# Minibinder design against an FeS cluster biogenesis domain-containing protein

The target is an FeS cluster biogenesis domain-containing protein from Bacillaceae.

Target sequence: MNITFTDEAVKRLEKLMCELETSVLQLKYDTDGCGCVVNGVAMLFISEKAESDYLKVDTNYKPIYLPKEAIVYWDDNMTIGYVEKYNCFQLKSSVQMINPRMSLINECQSA

Starting binder sequence: DRFEFYYNFAFEFYNMVLRYGLSEGVDLDLVEDALTSGDEKKLEEVYKEYKKLYEYYLKLIKSQ

All structures and binding outcomes here are predictions, with no measurements behind them.

## Trial 1

Against the parent sequence, mutating glutamate 32 to glutamine and serine 37 to valine is predicted to leave a far poorer binder. No reliable complex emerges. The binder's Glu32 forms a salt bridge with target Lys92, which neutral glutamine cannot keep, and valine may crowd target Tyr86.

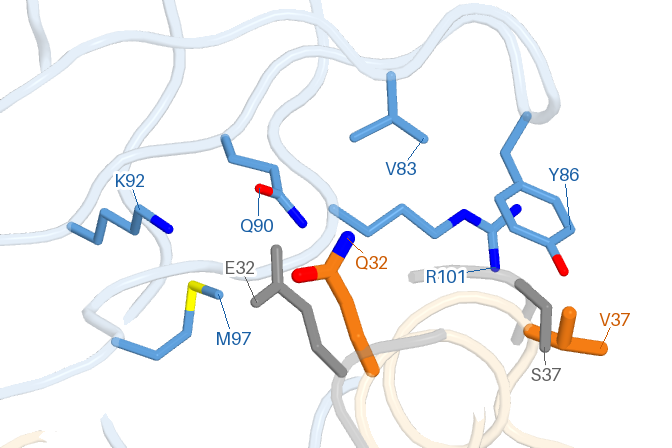
Glutamate 32 to glutamine and serine 37 to valine (old side chains gray, new orange), with target Tyr86, Gln90 and Lys92 in blue. Each close-up shows one of several predicted models, with close polar atoms joined by dashes; only those that persist from model to model count as bonds in the text.

## Trial 2

The variant with glutamate 4 to leucine, glutamate 12 to arginine and threonine 36 to tyrosine, modelled with the target, is seemingly a much weaker binder. Its placement is uncertain. The parent's Thr36 fits against target Val83 and Tyr86, where a tyrosine ring probably lacks room.

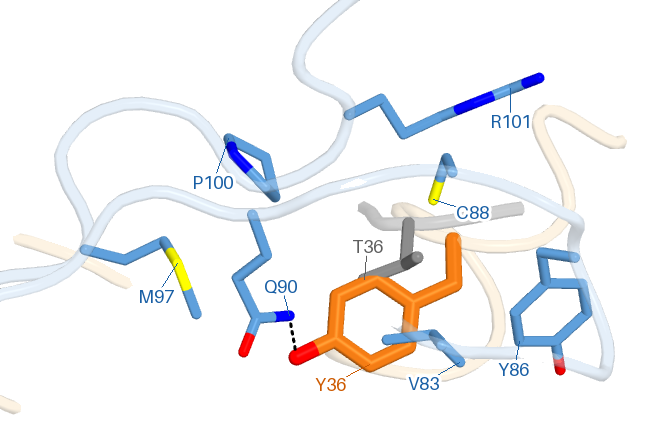
Threonine 36 to tyrosine, beside target Val83, Tyr86 and Gln90.

## Trial 3

Mutating glutamate 12 to lysine, asparagine 15 to tyrosine, leucine 18 to methionine and arginine 19 to tyrosine is predicted to be strongly affinity-lowering. The new contacts are unresolved, but replacing binder Asn15 removes an amide that hydrogen-bonds to the backbone of target Met97, a plausible cost.

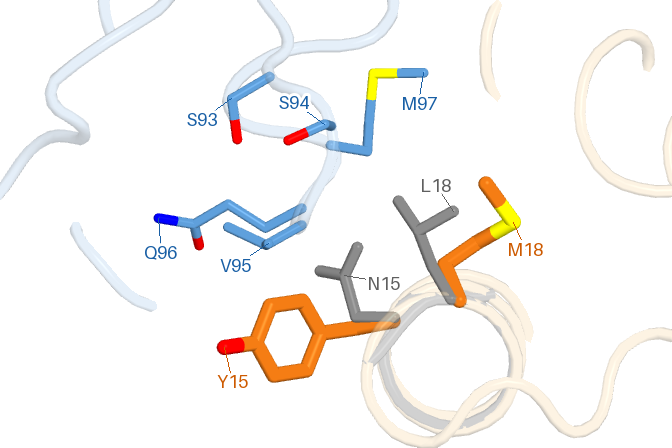
Asparagine 15 to tyrosine and leucine 18 to methionine, overlaid on the parent's pose near target Val95, Gln96 and Met97.

## Trial 4

With asparagine 15 to glycine, leucine 18 to valine and arginine 19 to proline, computed affinity worsens sharply. No dependable binding mode is found. The binder again loses its Asn15 amide, and glycine and proline may both destabilize its first helix.

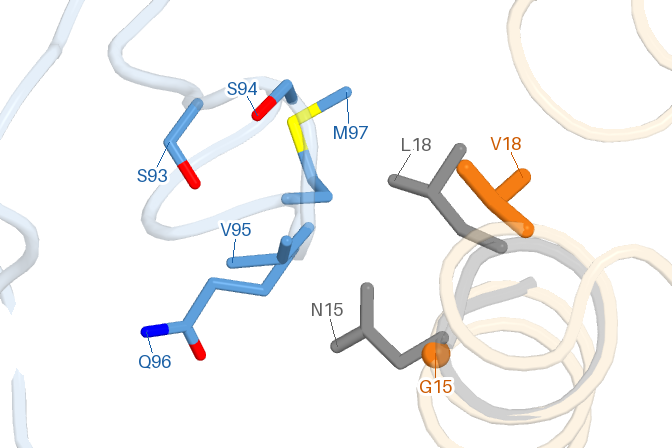
Leucine 18 to valine and asparagine 15 to glycine, overlaid on the parent's pose near target Val95, Gln96 and Met97.

## Trial 5

Mutating leucine 18 to methionine, glutamate 32 to aspartate and leucine 35 to valine is predicted to leave a far poorer binder. The parent's Leu35 rests on target Pro100, which the shorter valine may not reach. Without a trustworthy complex, the cause stays open.

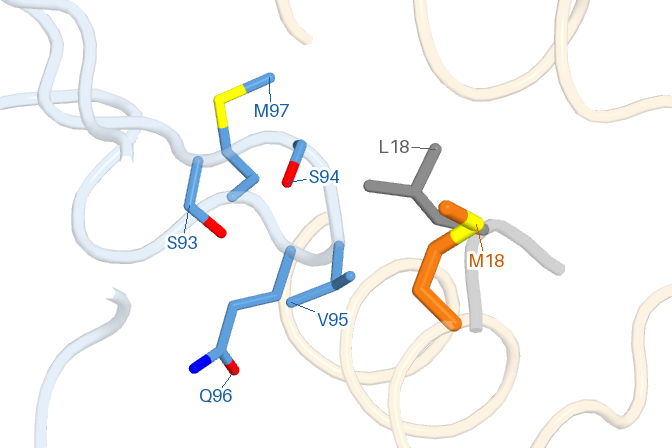
Leucine 18 to methionine, beside target Val95 and Gln96.

## Trial 6

The variant with glutamate 4 to isoleucine, leucine 35 to tryptophan, threonine 36 to aspartate and serine 37 to leucine is modelled as a much weaker binder. It cannot be placed reliably. Extra bulk near target Pro100 and Tyr86, or a partly buried charge near target Val83, could dislodge the binder's second helix.

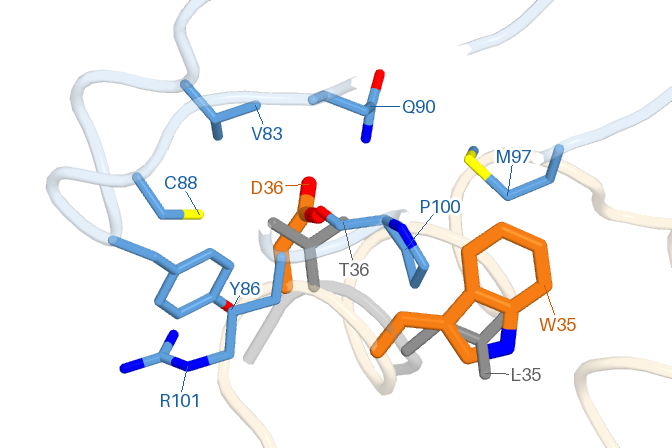
Threonine 36 to aspartate and leucine 35 to tryptophan, overlaid on the parent's pose near target Val83, Tyr86 and Pro100.

## Trial 7

Mutating tyrosine 7 to leucine and phenylalanine 11 to tyrosine is predicted to be affinity-lowering. Binder Leu7 loses the contact that the ring makes with target Pro100, while Tyr11 keeps target Met97 and Pro100 but loses Ile98. Aromatic rings pack well on proline, so the loss at position 7 may matter.

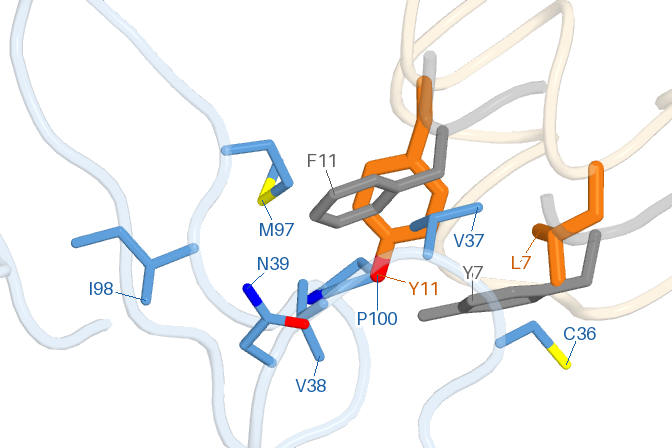
Phenylalanine 11 to tyrosine and tyrosine 7 to leucine, beside target Met97, Ile98 and Pro100.

## Trial 8

With phenylalanine 11 to methionine, glutamate 32 to aspartate and threonine 36 to alanine, computed affinity improves, and this variant becomes the parent sequence. Binder Met11 lies against target Met97 and Pro100, giving up Ile98. Binder Asp32 leaves Met97 but keeps the hydrogen bond to target Gln90 and the salt bridge to Lys92. Binder Ala36 still meets target Val83 and Tyr86, without threonine's hydrogen bonds to Gln90 and the Pro100 backbone. These losses do not explain the gain; perhaps smaller side chains let the helices settle more easily.

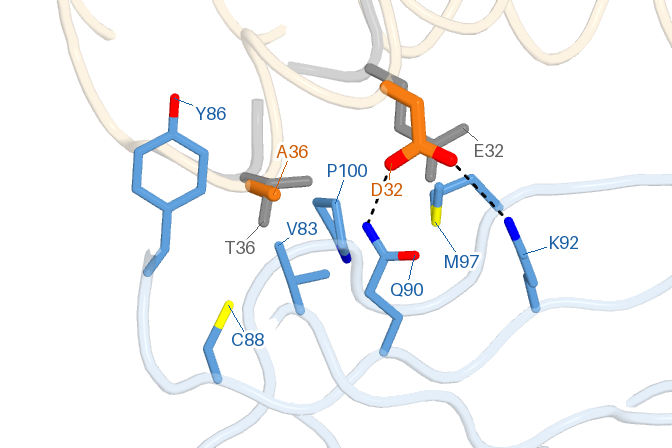
Threonine 36 to alanine and glutamate 32 to aspartate, beside target Tyr86, Gln90 and Lys92.

## Trial 9

Against the new parent sequence, mutating methionine 11 to phenylalanine and leucine 18 to isoleucine is predicted to leave a far poorer binder. The complex is ill defined. Beta-branched isoleucine may fit badly against target Val95 and Gln96, or phenylalanine, tolerated at the start, may no longer suit the altered interface.

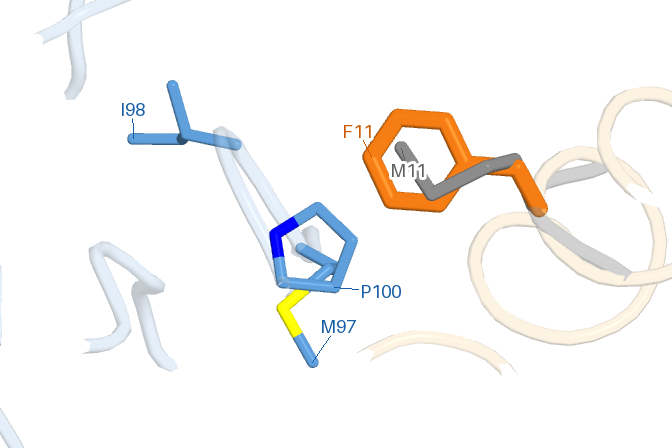
Methionine 11 to phenylalanine, overlaid on the parent's pose near target Met97, Ile98 and Pro100.

## Trial 10

The variant with leucine 18 to methionine, glutamate 24 to lysine and alanine 36 to threonine, modelled with the target, is seemingly a weaker binder. Binder Met18 keeps target Val95 but loses Gln96, and position 24 stays out of contact. Binder Thr36 regains its hydrogen bond to target Gln90, so an added hydrogen bond does not guarantee a better prediction.

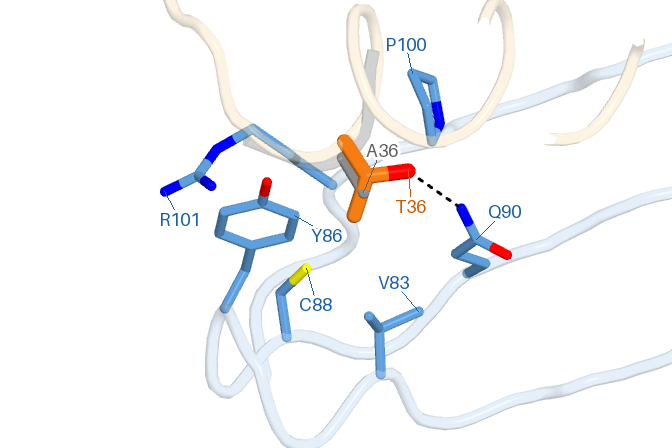
Alanine 36 to threonine, beside target Val83, Tyr86 and Gln90.

## Trial 11

Mutating methionine 11 to tyrosine, aspartate 32 to leucine, alanine 36 to valine and lysine 42 to methionine is predicted to be strongly affinity-lowering. No convincing complex forms. Leucine cannot replace the binder's polar links to target Gln90 and Lys92, and valine adds bulk beside target Tyr86; either could contribute.

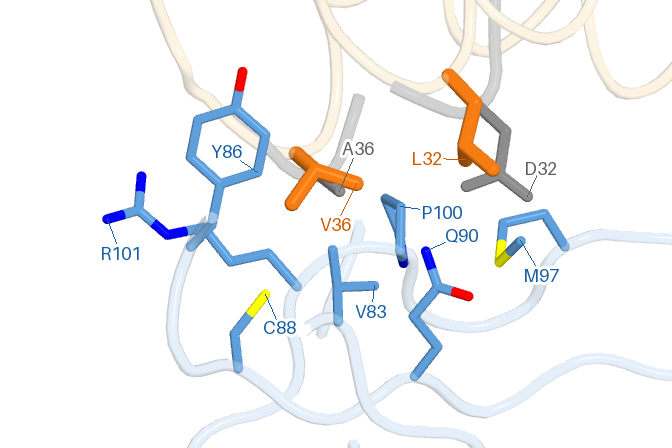
Alanine 36 to valine and aspartate 32 to leucine, beside target Val83, Tyr86 and Gln90.

## Trial 12

With leucine 18 to glutamate, aspartate 33 to alanine and leucine 35 to methionine, computed affinity worsens greatly. The binder's placement becomes uncertain. Alanine forfeits the salt bridge to target Lys85 and the hydrogen bond to Tyr86, while glutamate probably suits the nonpolar target Val95 poorly.

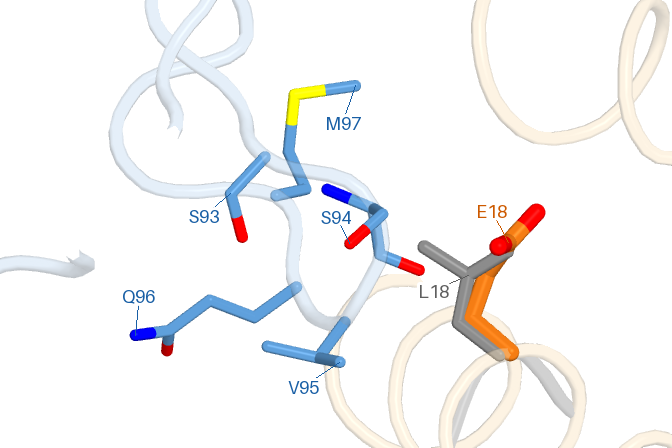
Leucine 18 to glutamate, overlaid on the parent's pose near target Val95 and Gln96.

## Trial 13

Mutating tyrosine 7 to histidine, alanine 36 to methionine, serine 37 to methionine and glycine 38 to glutamine is predicted to leave a far poorer binder. The new contacts cannot be established. Long side chains replace small residues at the end of the binder's second helix and may collide with target Tyr86 or Arg101.

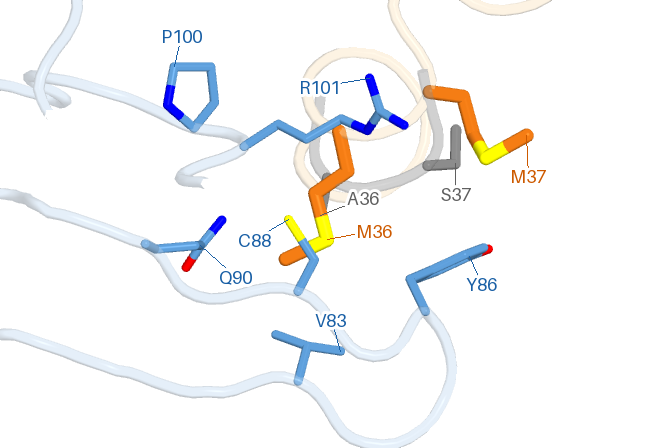
Alanine 36 to methionine and serine 37 to methionine, beside target Val83, Tyr86 and Arg101.

## Trial 14

The variant with phenylalanine 3 to tyrosine and tyrosine 20 to asparagine, modelled with the target, is seemingly a stronger binder and becomes the parent sequence. Neither position touches the target consistently before or after, so the contacts do not explain the gain.

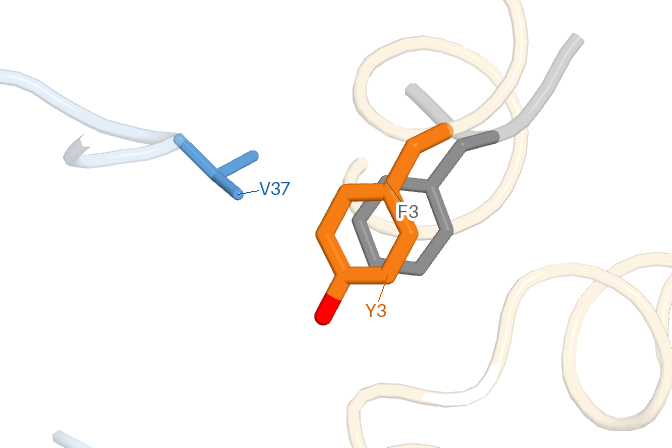
Phenylalanine 3 to tyrosine, with target Val37.

## Trial 15

Mutating aspartate 1 to serine, tyrosine 7 to phenylalanine, leucine 18 to methionine and arginine 19 to lysine is predicted to be affinity-enhancing, and all four mutations enter the parent sequence. Binder Ser1 is out of contact, Phe7 keeps a ring on target Pro100, and binder Met18 retains target Val95 while losing Ser94 and Gln96. Binder Lys19 keeps the hydrogen bond to Gln96 and trades arginine's bond to the Val95 backbone for packing against both residues. That packing may help, but no mutation is tested alone.

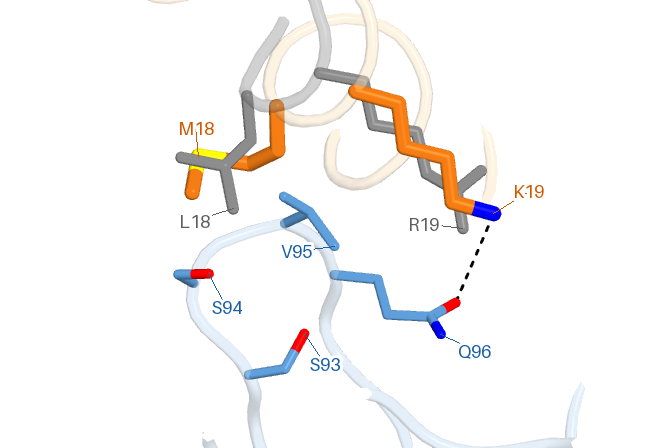
Leucine 18 to methionine and arginine 19 to lysine, beside target Ser94, Val95 and Gln96.

## Trial 16

With asparagine 8 to tryptophan, lysine 19 to leucine and alanine 36 to isoleucine, computed affinity worsens sharply. Binder Trp8 finds no lasting contact, and Leu19 loses the hydrogen bond to target Gln96. Binder Ile36 additionally touches target Cys88 and Gln90, yet the salt bridge from binder Asp33 to target Lys85 disappears, suggesting that the added bulk shifts the helix.

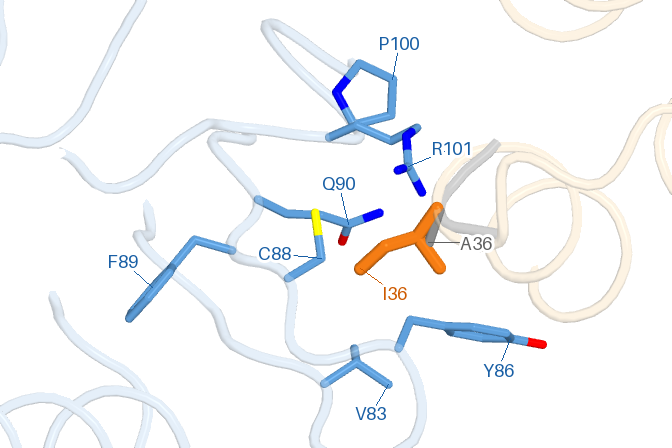
Alanine 36 to isoleucine, beside target Val83, Tyr86, Cys88 and Gln90.

## Trial 17

Mutating methionine 11 to glutamine, aspartate 33 to methionine, leucine 35 to valine and lysine 42 to arginine is predicted to leave a far poorer binder. No reliable arrangement emerges. Likely costs are the missing acid opposite target Lys85 and poorer nonpolar cover for target Met97 and Pro100.

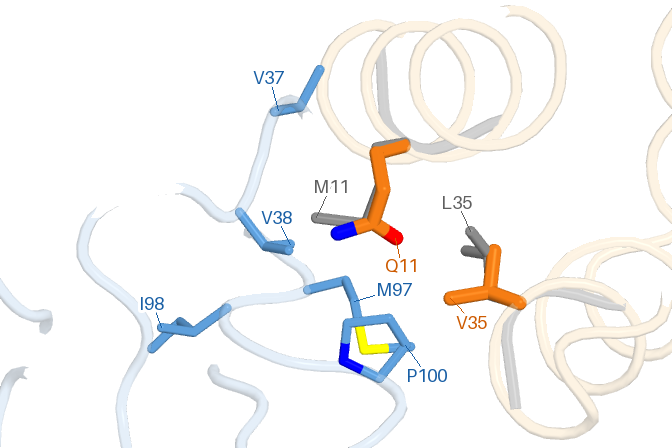
Methionine 11 to glutamine and leucine 35 to valine, overlaid on the parent's pose near target Met97 and Pro100.

## Trial 18

The variant with methionine 18 to leucine, lysine 19 to leucine and serine 37 to valine is modelled as a much weaker binder. Its binding mode is unresolved. Earlier parents tolerate Leu18, so suspicion falls on losing lysine's hydrogen bond to target Gln96 or on valine crowding target Tyr86.

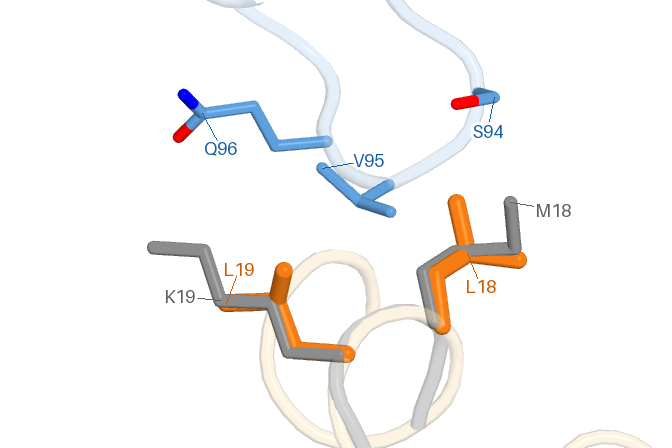
Lysine 19 to leucine and methionine 18 to leucine, overlaid on the parent's pose near target Val95 and Gln96.

## Trial 19

Mutating glutamate 4 to arginine, asparagine 8 to serine and aspartate 33 to glutamate is predicted to be roughly affinity-preserving, and the parent sequence is kept. Binder Arg4 and Ser8 make no persistent contacts. Binder Glu33 maintains the links to target Lys85 and Tyr86, although binder Ala36 and Lys42 lose touch with Tyr86. Lys42 also moves away from the like-charged Lys85, which may offset those losses.

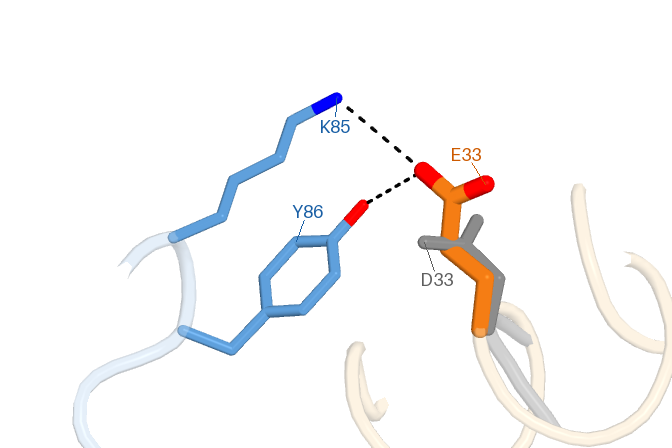
Aspartate 33 to glutamate, beside target Lys85 and Tyr86.

## Final design

The best design comes from trial 15 and carries the mutations of trials 8, 14 and 15. It is predicted to bind far better than the starting design.

Final sequence: SRYEFYFNFAMEFYNMVMKNGLSEGVDLDLVDDALASGDEKKLEEVYKEYKKLYEYYLKLIKSQ

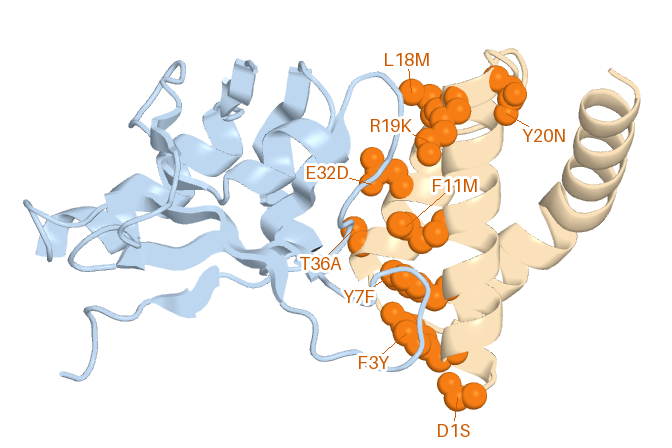
The final complex, with the target pale blue, the binder pale orange and side chains that differ from the start as orange spheres.

## What this target wants from a binder

Because mutations come in groups, preferences at single positions are inferences. On the binder's first helix, the predictions favor an aromatic ring at position 7 against target Pro100, with Met11 and Tyr14 covering target Met97. They also favor binder Asn15 for its hydrogen bond to the Met97 backbone, methionine or leucine at 18 against target Val95, and a long hydrogen-bond donor such as lysine at 19 for target Gln96.

On the second helix, they favor acids at 32 and 33, paired with target Lys92 and Lys85 respectively, and leucine at 35 against Pro100. Small residues, alanine at 36 and serine at 37, fit best beside target Tyr86 and Arg101.

The predictions argue against removing either acid, replacing binder Asn15, putting helix breakers in the first helix, or adding bulk at binder positions 36 and 37.